# Antibody variants against a Crossiella acyl-CoA thioester hydrolase

The target is an acyl-CoA thioester hydrolase from Crossiella: MPVYITQVRPRWADMDVFHHVNHAAVVTLLEEARAGLLFVQAARLGFAELSNGLVLSRLEVDYKGQLRYTGGEVYAEVSIENLRHASFVVRHTLHTGANAEDPVAVTARTTLVPFDVSAQRPRRLSGAEREFLAGYQVGESVG

The starting antibody Fv, with its heavy chain (HC) and light chain (LC) each numbered sequentially: VH: QITLKESGPTLVKPTQTLTLTCTVSGFSLTSYGVHWIRQPPGKALEWLGVIYAMGQTRYNAAFMSRLTITKDNSKNQVVLTMNNMDPVDTATYYCARLGADVVGFLYWGQGTLVTVSS VL: DIQMTQSPSSLSASVGDRVTITCKASQDIEYELAWYQQKPGKAPKLLIYDATSRVTGVPDRFSGSGYGTDFTFTISSLQPEDIATYFCQQHDPAQLTFGQGTKLEIK

Computed backbone of the complex, before any changes:
Amino acid sequence: MPVYITQVRPRWADMDVFHHVNHAAVVTLLEEARAGLLFVQAARLGFAELSNGLVLSRLEVDYKGQLRYTGGEVYAEVSIENLRHASFVVRHTLHTGANAEDPVAVTARTTLVPFDVSAQRPRRLSGAEREFLAGYQVGESVG
Amino acid sequence: QITLKESGPTLVKPTQTLTLTCTVSGFSLTSYGVHWIRQPPGKALEWLGVIYAMGQTRYNAAFMSRLTITKDNSKNQVVLTMNNMDPVDTATYYCARLGADVVGFLYWGQGTLVTVSS
Amino acid sequence: DIQMTQSPSSLSASVGDRVTITCKASQDIEYELAWYQQKPGKAPKLLIYDATSRVTGVPDRFSGSGYGTDFTFTISSLQPEDIATYFCQQHDPAQLTFGQGTKLEIK
Repeated sequence: MPVYITQVRPRWADMDVFHHVNHAAVVTLLEEARAGLLFVQAARLGFAELSNGLVLSRLEVDYKGQLRYTGGEVYAEVSIENLRHASFVVRHTLHTGANAEDPVAVTARTTLVPFDVSAQRPRRLSGAEREFLAGYQVGESVG
Repeated sequence: QITLKESGPTLVKPTQTLTLTCTVSGFSLTSYGVHWIRQPPGKALEWLGVIYAMGQTRYNAAFMSRLTITKDNSKNQVVLTMNNMDPVDTATYYCARLGADVVGFLYWGQGTLVTVSS
Repeated sequence: DIQMTQSPSSLSASVGDRVTITCKASQDIEYELAWYQQKPGKAPKLLIYDATSRVTGVPDRFSGSGYGTDFTFTISSLQPEDIATYFCQQHDPAQLTFGQGTKLEIK
């Protein structure tokens, strides 16, 4: 499976009174995980427009376990689903610890729409952008 | 000038393994994926698979048990390996690349006819 | 898999005629469709992408239309050099598929 593997770091300030990462802070960690793929990896290939012009239209989060603050990083996987020419879904998993074999704590899906900031409207992905995203696509999509 | 060129054997015996090389010029394999597509004589084009810029591969389900695509970025070469060839695999084999802005195969090699017969 | 069905399978027309070729997808593909021209012994040439967008340098007589499952390719005034096979292709990132082609001849 062509997944992007990264690590994200909960902050001490993200804890609730039970020493778990609060549910709102989890959304921030999900954004950090997908930013590694969509902004950092994409920048290596010159796709700065992806990093500057994406609109989130839907976020779905399933909390399957608890994230705790340990001072360390947590293992994350990021992949692409349902790649269309003018939208795509980012799939995330966050684990309870830094290793791939640690249990899954969170899964999430974010629907993103490429956006032309200067024209203030949605835009289509270029051929090169589609090829970059397709390299991380998992599962079957309707073409 | 962007070019792709297929090379390899034009005749293969049944059960043998086909190895074809696509040599590219005018772009980097670290920036673009390369697709393999074949066309049996008088029939439709069949997409075989792709190797993307970052090295991920995807294969047509009908061929994935006997198909491998690899590349050498420094040599500008993409290699198709197809095991257990059969006479029905006789086709012209192409490598192709999408356009930078265009969602479509803008760049094609000239193709190489591979005949599978005893 | 998404199947692409073209009609007609072959077509004969005179220079100056308007030629229409259709392509039907087995599922909704919105506008993720391309049209190619292939002359005998040559690699395909991309003419139209995203159902309606003409590749730079392709003559104005070539056009595409459609959305969803039904797509049309048109040559507004057939020229002698347009003798070729024309086919559509959908861009499912998981598995790309091509139409079976329409062979165009000039009478």

Every structure and binding outcome here comes from computation, not experiment.

## 1. What does HC Y52P with LC E30Y do?

This candidate is predicted to bind far worse than the start, which remains the baseline. HC Y52 lies against target E131, A134 and G135, and LC E30 forms a salt bridge with target R84. The candidate cannot be placed reliably, so losing the aromatic ring and losing the charge are only plausible causes.

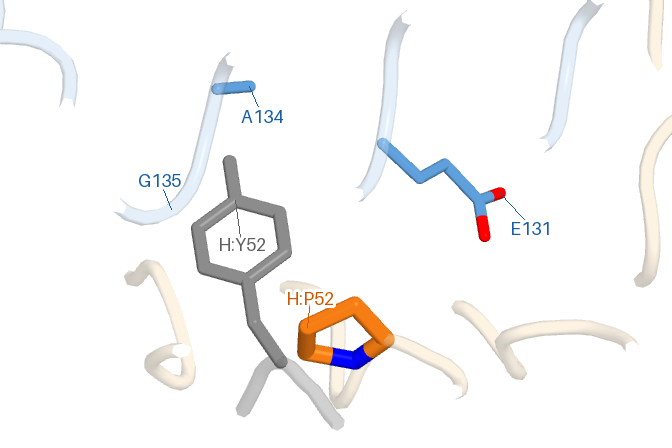
HC Y52P is shown with the old side chain gray, the new one orange, and target E131, A134 and G135 blue. These views use one predicted model apiece and draw its polar contacts as dashes; the description keeps to bonds found in a majority of the models.

## 2. How does HC A53M fare?

It is predicted to improve binding and joins the baseline. Alanine makes no lasting contact, whereas methionine reaches target F47, E131 and F132, and HC L98 also gains contact with target G127. The long, flexible side chain probably suits the nonpolar surface of the two phenylalanines.

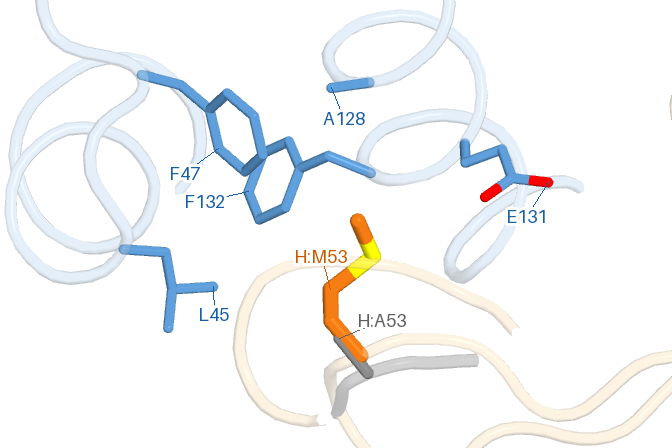
HC A53M is shown with target F47, E131 and F132.

## 3. What follows from HC H35R/L98I?

The pair is predicted to weaken binding and is dropped. HC R35 turns a hydrogen bond with target E131 into a salt bridge, and HC I98 still touches target G127 and E131. However, LC D50 loses its packing against target R124, and LC H91 its backbone hydrogen bond to target R130. The new shapes may shift how the antibody sits.

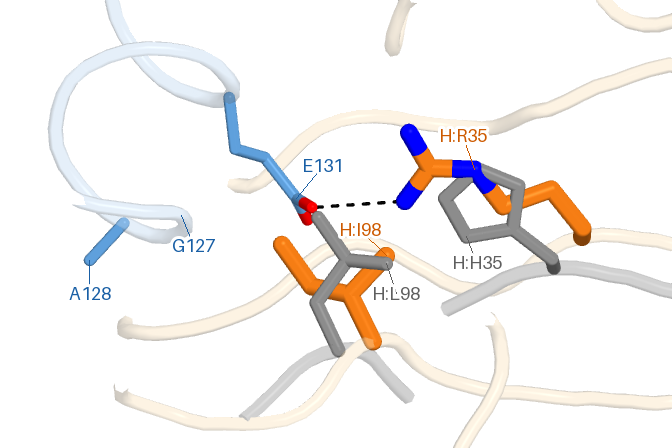
HC H35R/L98I is shown with target G127, A128 and E131.

## 4. What is the effect of LC P93W?

Predicted binding is about the same, so proline stays. Tryptophan keeps target A134 but trades L83 and R130 for Q137, while LC A94 gains contact with target S141. The gains and losses may cancel.

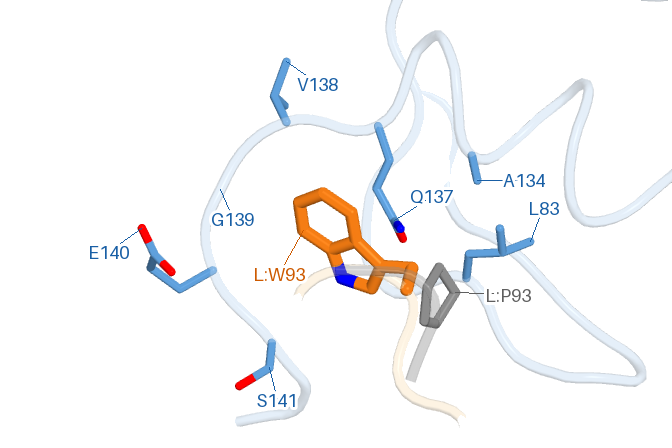
LC P93W is shown with target L83, A134, Q137 and S141.

## 5. How does HC H35R with LC D50W compare?

It is a much poorer predicted binder, and the baseline stands. HC R35 again pairs with target E131, while HC L98 loses target G127. LC W50 still rests against target R124 but cannot form the aspartate's salt bridge. That lost charge may matter, though neither edit is tested alone.

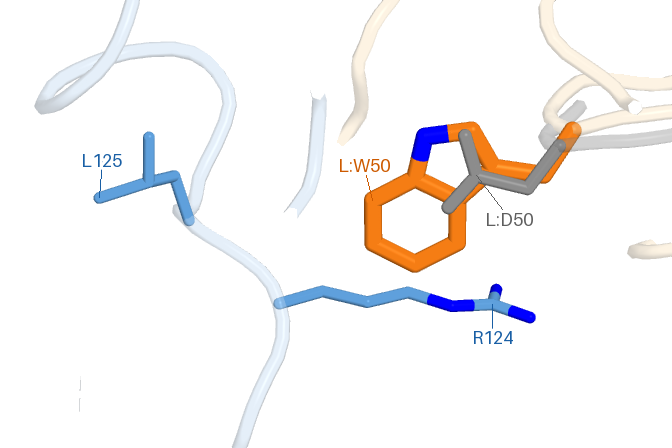
LC D50W is shown with target R124 and L125.

## 6. What does HC A100S do?

Predicted binding hardly changes, and alanine stays. Its backbone hydrogen-bonds to the backbone of target G127 and A128, whereas serine only grazes these residues and S126. The contacts do not explain why this costs so little.

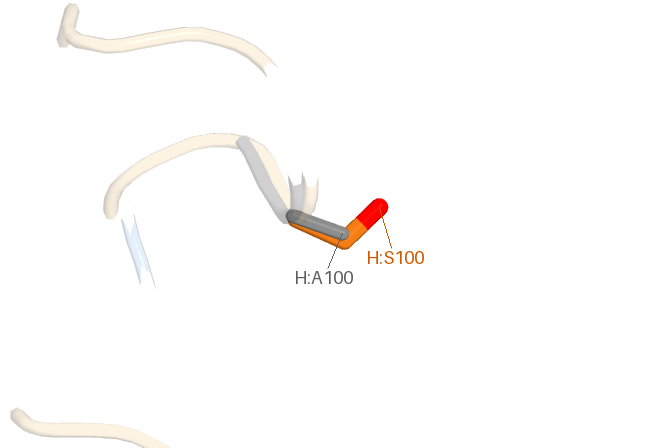
HC A100S is shown with no target residue close enough to draw.

## 7. What happens with LC A94T?

The candidate is predicted to bind about as well as the baseline and is not kept. Alanine brushes target Q137 and S141, and threonine only Q137, so probably neither contributes much.

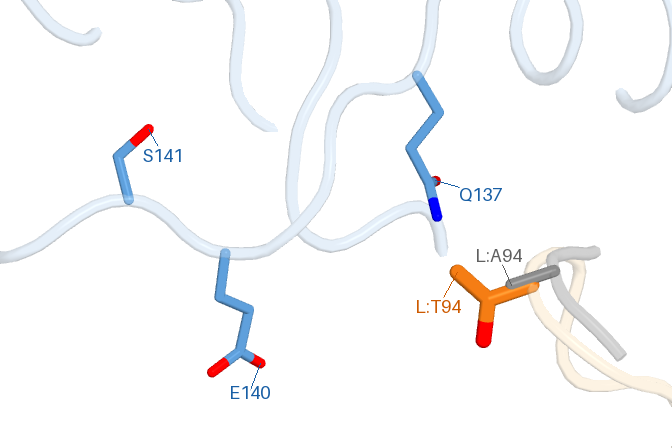
LC A94T is shown with target Q137, E140 and S141.

## 8. How does HC Y52K fare?

This edit is predicted to impair binding severely and is dropped. No trustworthy structure emerges, but this time the loss traces to HC position 52 alone. A flexible, charged lysine presumably cannot replace the flat ring covering target E131, A134 and G135.

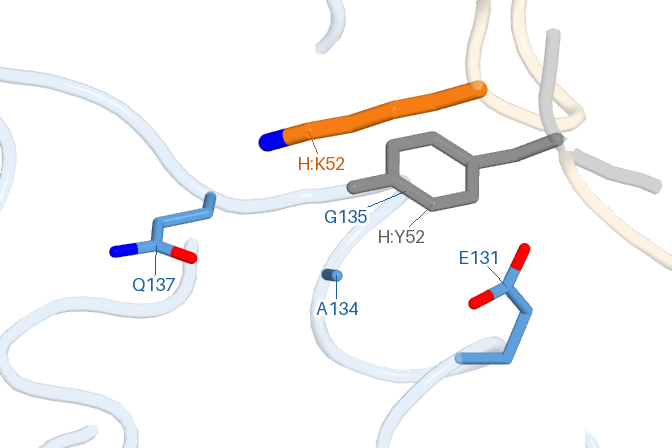
HC Y52K is shown with target E131, A134 and G135.

## 9. What follows from HC M54F/Q56N?

The pair is predicted to bind far worse and is set aside. HC F54 keeps methionine's contact with target L45 and adds F132 and Y136. HC N56, like glutamine, touches target G135 and hydrogen-bonds to its backbone. These contacts leave the loss unexplained: touching more residues is no guarantee of a better prediction.

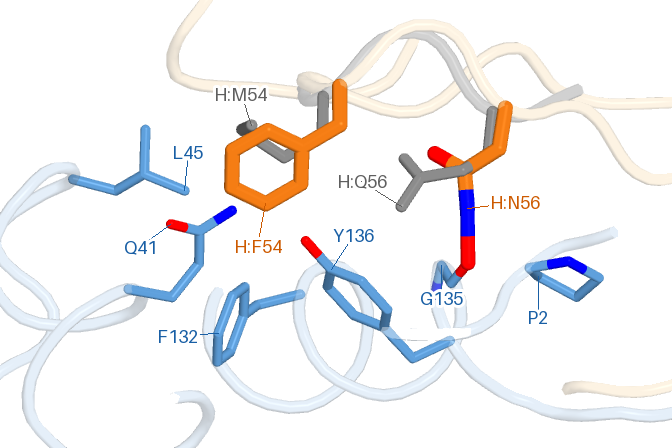
HC M54F/Q56N is shown with target L45, F132, G135 and Y136.

## 10. What is the effect of HC Y59Q?

Predicted binding stays level, and the baseline is unchanged. Tyrosine only skims target S141, and glutamine makes no lasting contact, which suggests a peripheral position. LC E30 loses its packing against target R84 at no evident cost.

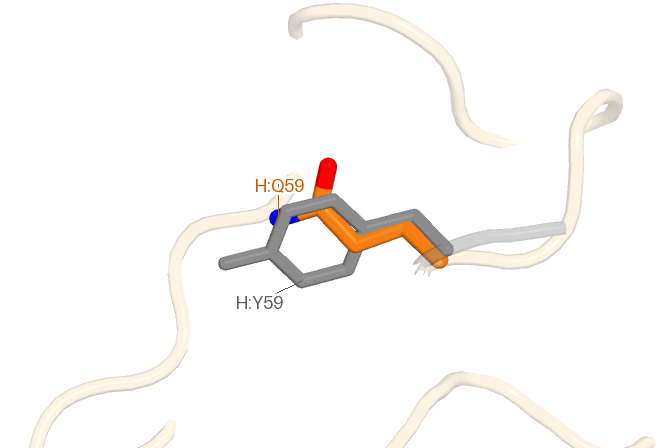
HC Y59Q is shown with no target residue in drawing range.

## 11. How does HC M54L/L98R compare?

It is a far poorer predicted binder and is discarded. In the baseline, HC M54 touches target L45, and HC L98 lies against target G127 and E131. Arginine may fit badly against that helix, but with two edits and no reliable structure, the cause is uncertain.

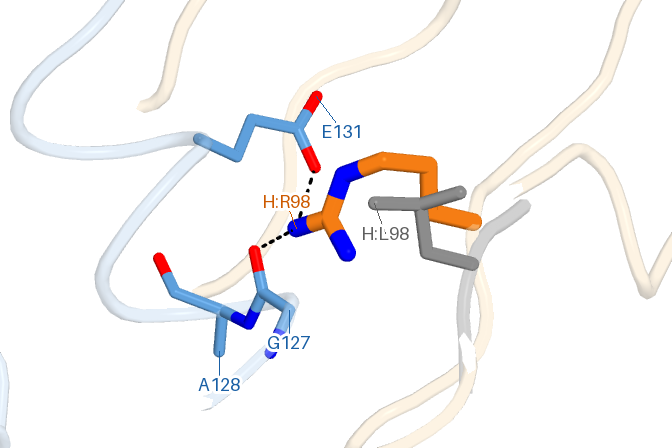
HC L98R is shown with target G127, A128 and E131.

## 12. What does HC M54E with LC A94R do?

Together they are predicted to strengthen binding, and both enter the baseline. HC E54 keeps contact with target L45, rests against Y136, and hydrogen-bonds to Q41 and Y136. Where alanine made only glancing contact, LC R94 lies against target Q137 and forms a backbone hydrogen bond with V142.

The new bonds seem to outweigh two losses: the HC R58 hydrogen bond to target A134 and the LC E30 packing against target R84. Neither edit can be credited alone.

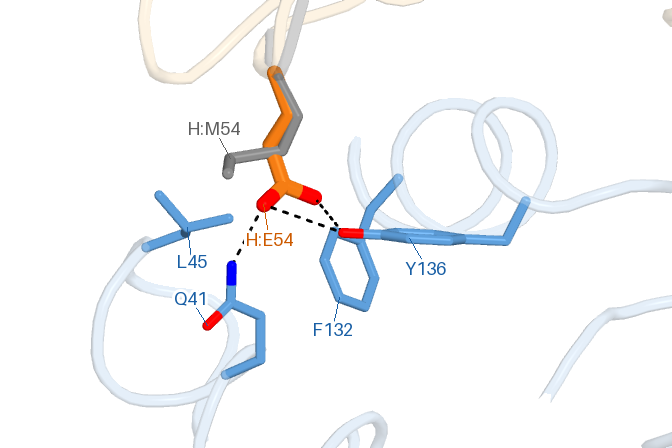
HC M54E is shown with target Q41, L45 and Y136.

## 13. What happens with HC R58V and LC H91Y?

The candidate is predicted to bind worse and is dropped. HC R58 hydrogen-bonds to the backbone of target Q137 and G139, which the short, nonpolar valine does not reach. LC Y91 keeps the backbone bond to target R130, though LC P93 loses contact with that residue. Removing the arginine is a likely cause, but it is not isolated.

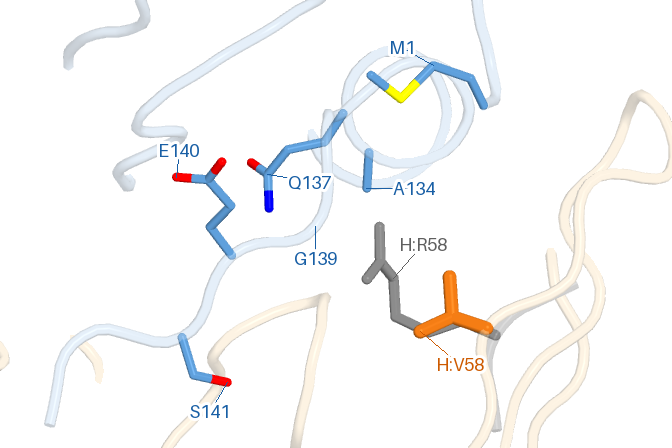
HC R58V is shown with target A134, Q137 and G139.

## 14. How does LC H91D fare?

It is a better predicted binder and becomes the baseline. Aspartate keeps the backbone bond to target R130, adds a salt bridge to it, and both touches and hydrogen-bonds to target H85. LC E32 gives up its own salt bridge to target R130, while LC E30 regains packing against target R84. A small acid appears well matched to this basic patch.

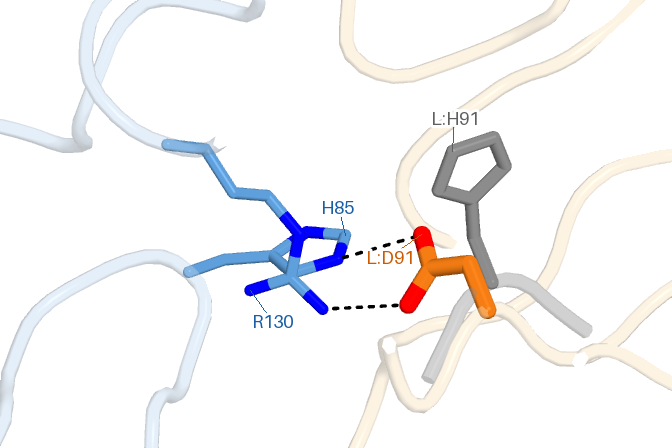
LC H91D is shown with target H85 and R130.

## 15. What follows from LC D91L?

Leucine is predicted to weaken binding, so aspartate stays. The backbone bond to target R130 survives, but the salt bridge and the contacts with target H85 vanish. LC E32 pairs with target R130 again, apparently without making up for the missing carboxylate.

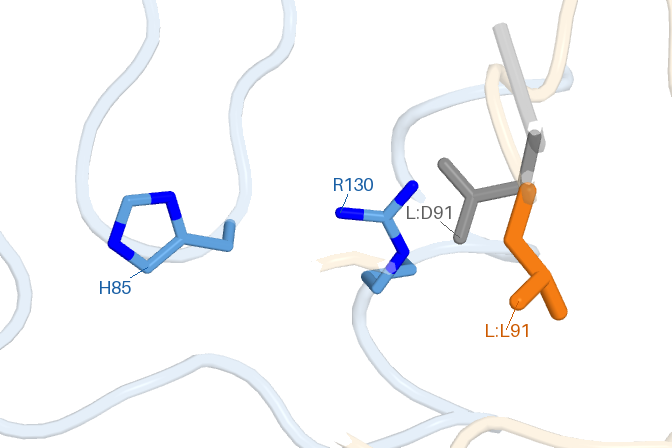
LC D91L is shown with target H85 and R130.

## 16. What is the effect of LC P93A?

Predicted binding is essentially unchanged, and proline is retained. Proline rests against target L83, R130 and A134, while alanine only brushes these and Q137. Since tryptophan is also tolerated, this packing seems to matter little.

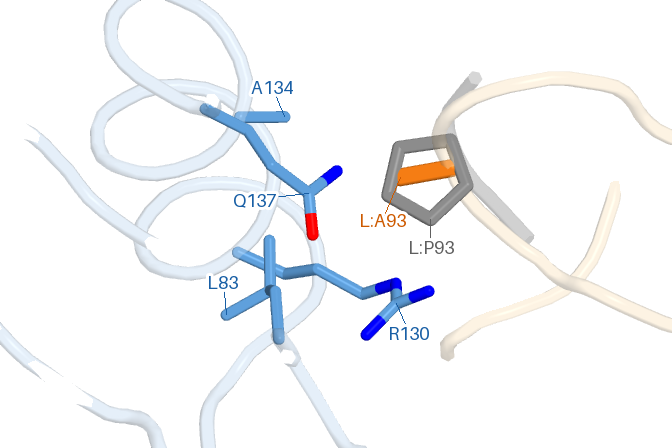
LC P93A is shown with target L83, R130, A134 and Q137.

## 17. How does HC Q56Y with LC D50Y compare?

The pair is predicted to impair binding greatly and is not kept. HC Y56 swaps the hydrogen bond to target G135 for contact with P2 and Y136. LC Y50 touches target H85 and R124 and bonds to the L125 backbone, but loses the R124 salt bridge and H85 hydrogen bond.

Elsewhere, HC L98, HC V103 and LC Y31 lose target G127, H85 and R124, respectively, while LC E30 gains target H85 and LC E32 gains target R130. The bulky rings may displace well-placed polar contacts, though their effects cannot be separated.

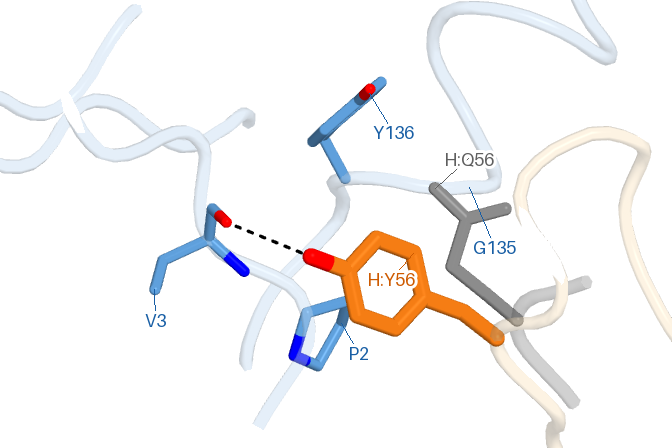
HC Q56Y is shown with target P2, G135 and Y136.

## What does this target want from a binder?

The best design carries HC A53M/M54E and LC H91D/A94R, and is predicted to bind far better than the start: VH: QITLKESGPTLVKPTQTLTLTCTVSGFSLTSYGVHWIRQPPGKALEWLGVIYMEGQTRYNAAFMSRLTITKDNSKNQVVLTMNNMDPVDTATYYCARLGADVVGFLYWGQGTLVTVSS VL: DIQMTQSPSSLSASVGDRVTITCKASQDIEYELAWYQQKPGKAPKLLIYDATSRVTGVPDRFSGSGYGTDFTFTISSLQPEDIATYFCQQDDPRQLTFGQGTKLEIK

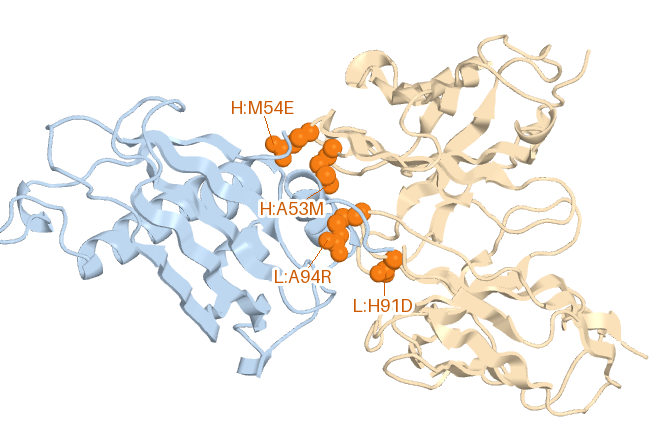
The final complex is shown with the target pale blue, the binder pale orange, and side chains that differ from the start as orange spheres.

Around the target helix bearing E131, the predictions favor an aromatic ring at HC 52 and a long nonpolar side chain at HC 53 to reach target F47 and F132. Beside target H85 and R130, they favor a small acid at LC 91. Single edits support all three choices. HC E54 and LC R94 are favored as a pair, engaging target Q41 and Y136 and the target's C-terminal tail, respectively.

Paired edits suggest, less firmly, keeping the hydrogen bonds of HC H35, Q56 and R58, the leucine at HC 98, and the acids LC E30 and D50 opposite target R84 and R124. HC 59, HC 100 and LC 93 tolerate the replacements tried. The predictions argue against removing the HC Y52 ring, or trading the acids that face the target's basic patch for bulky, uncharged side chains.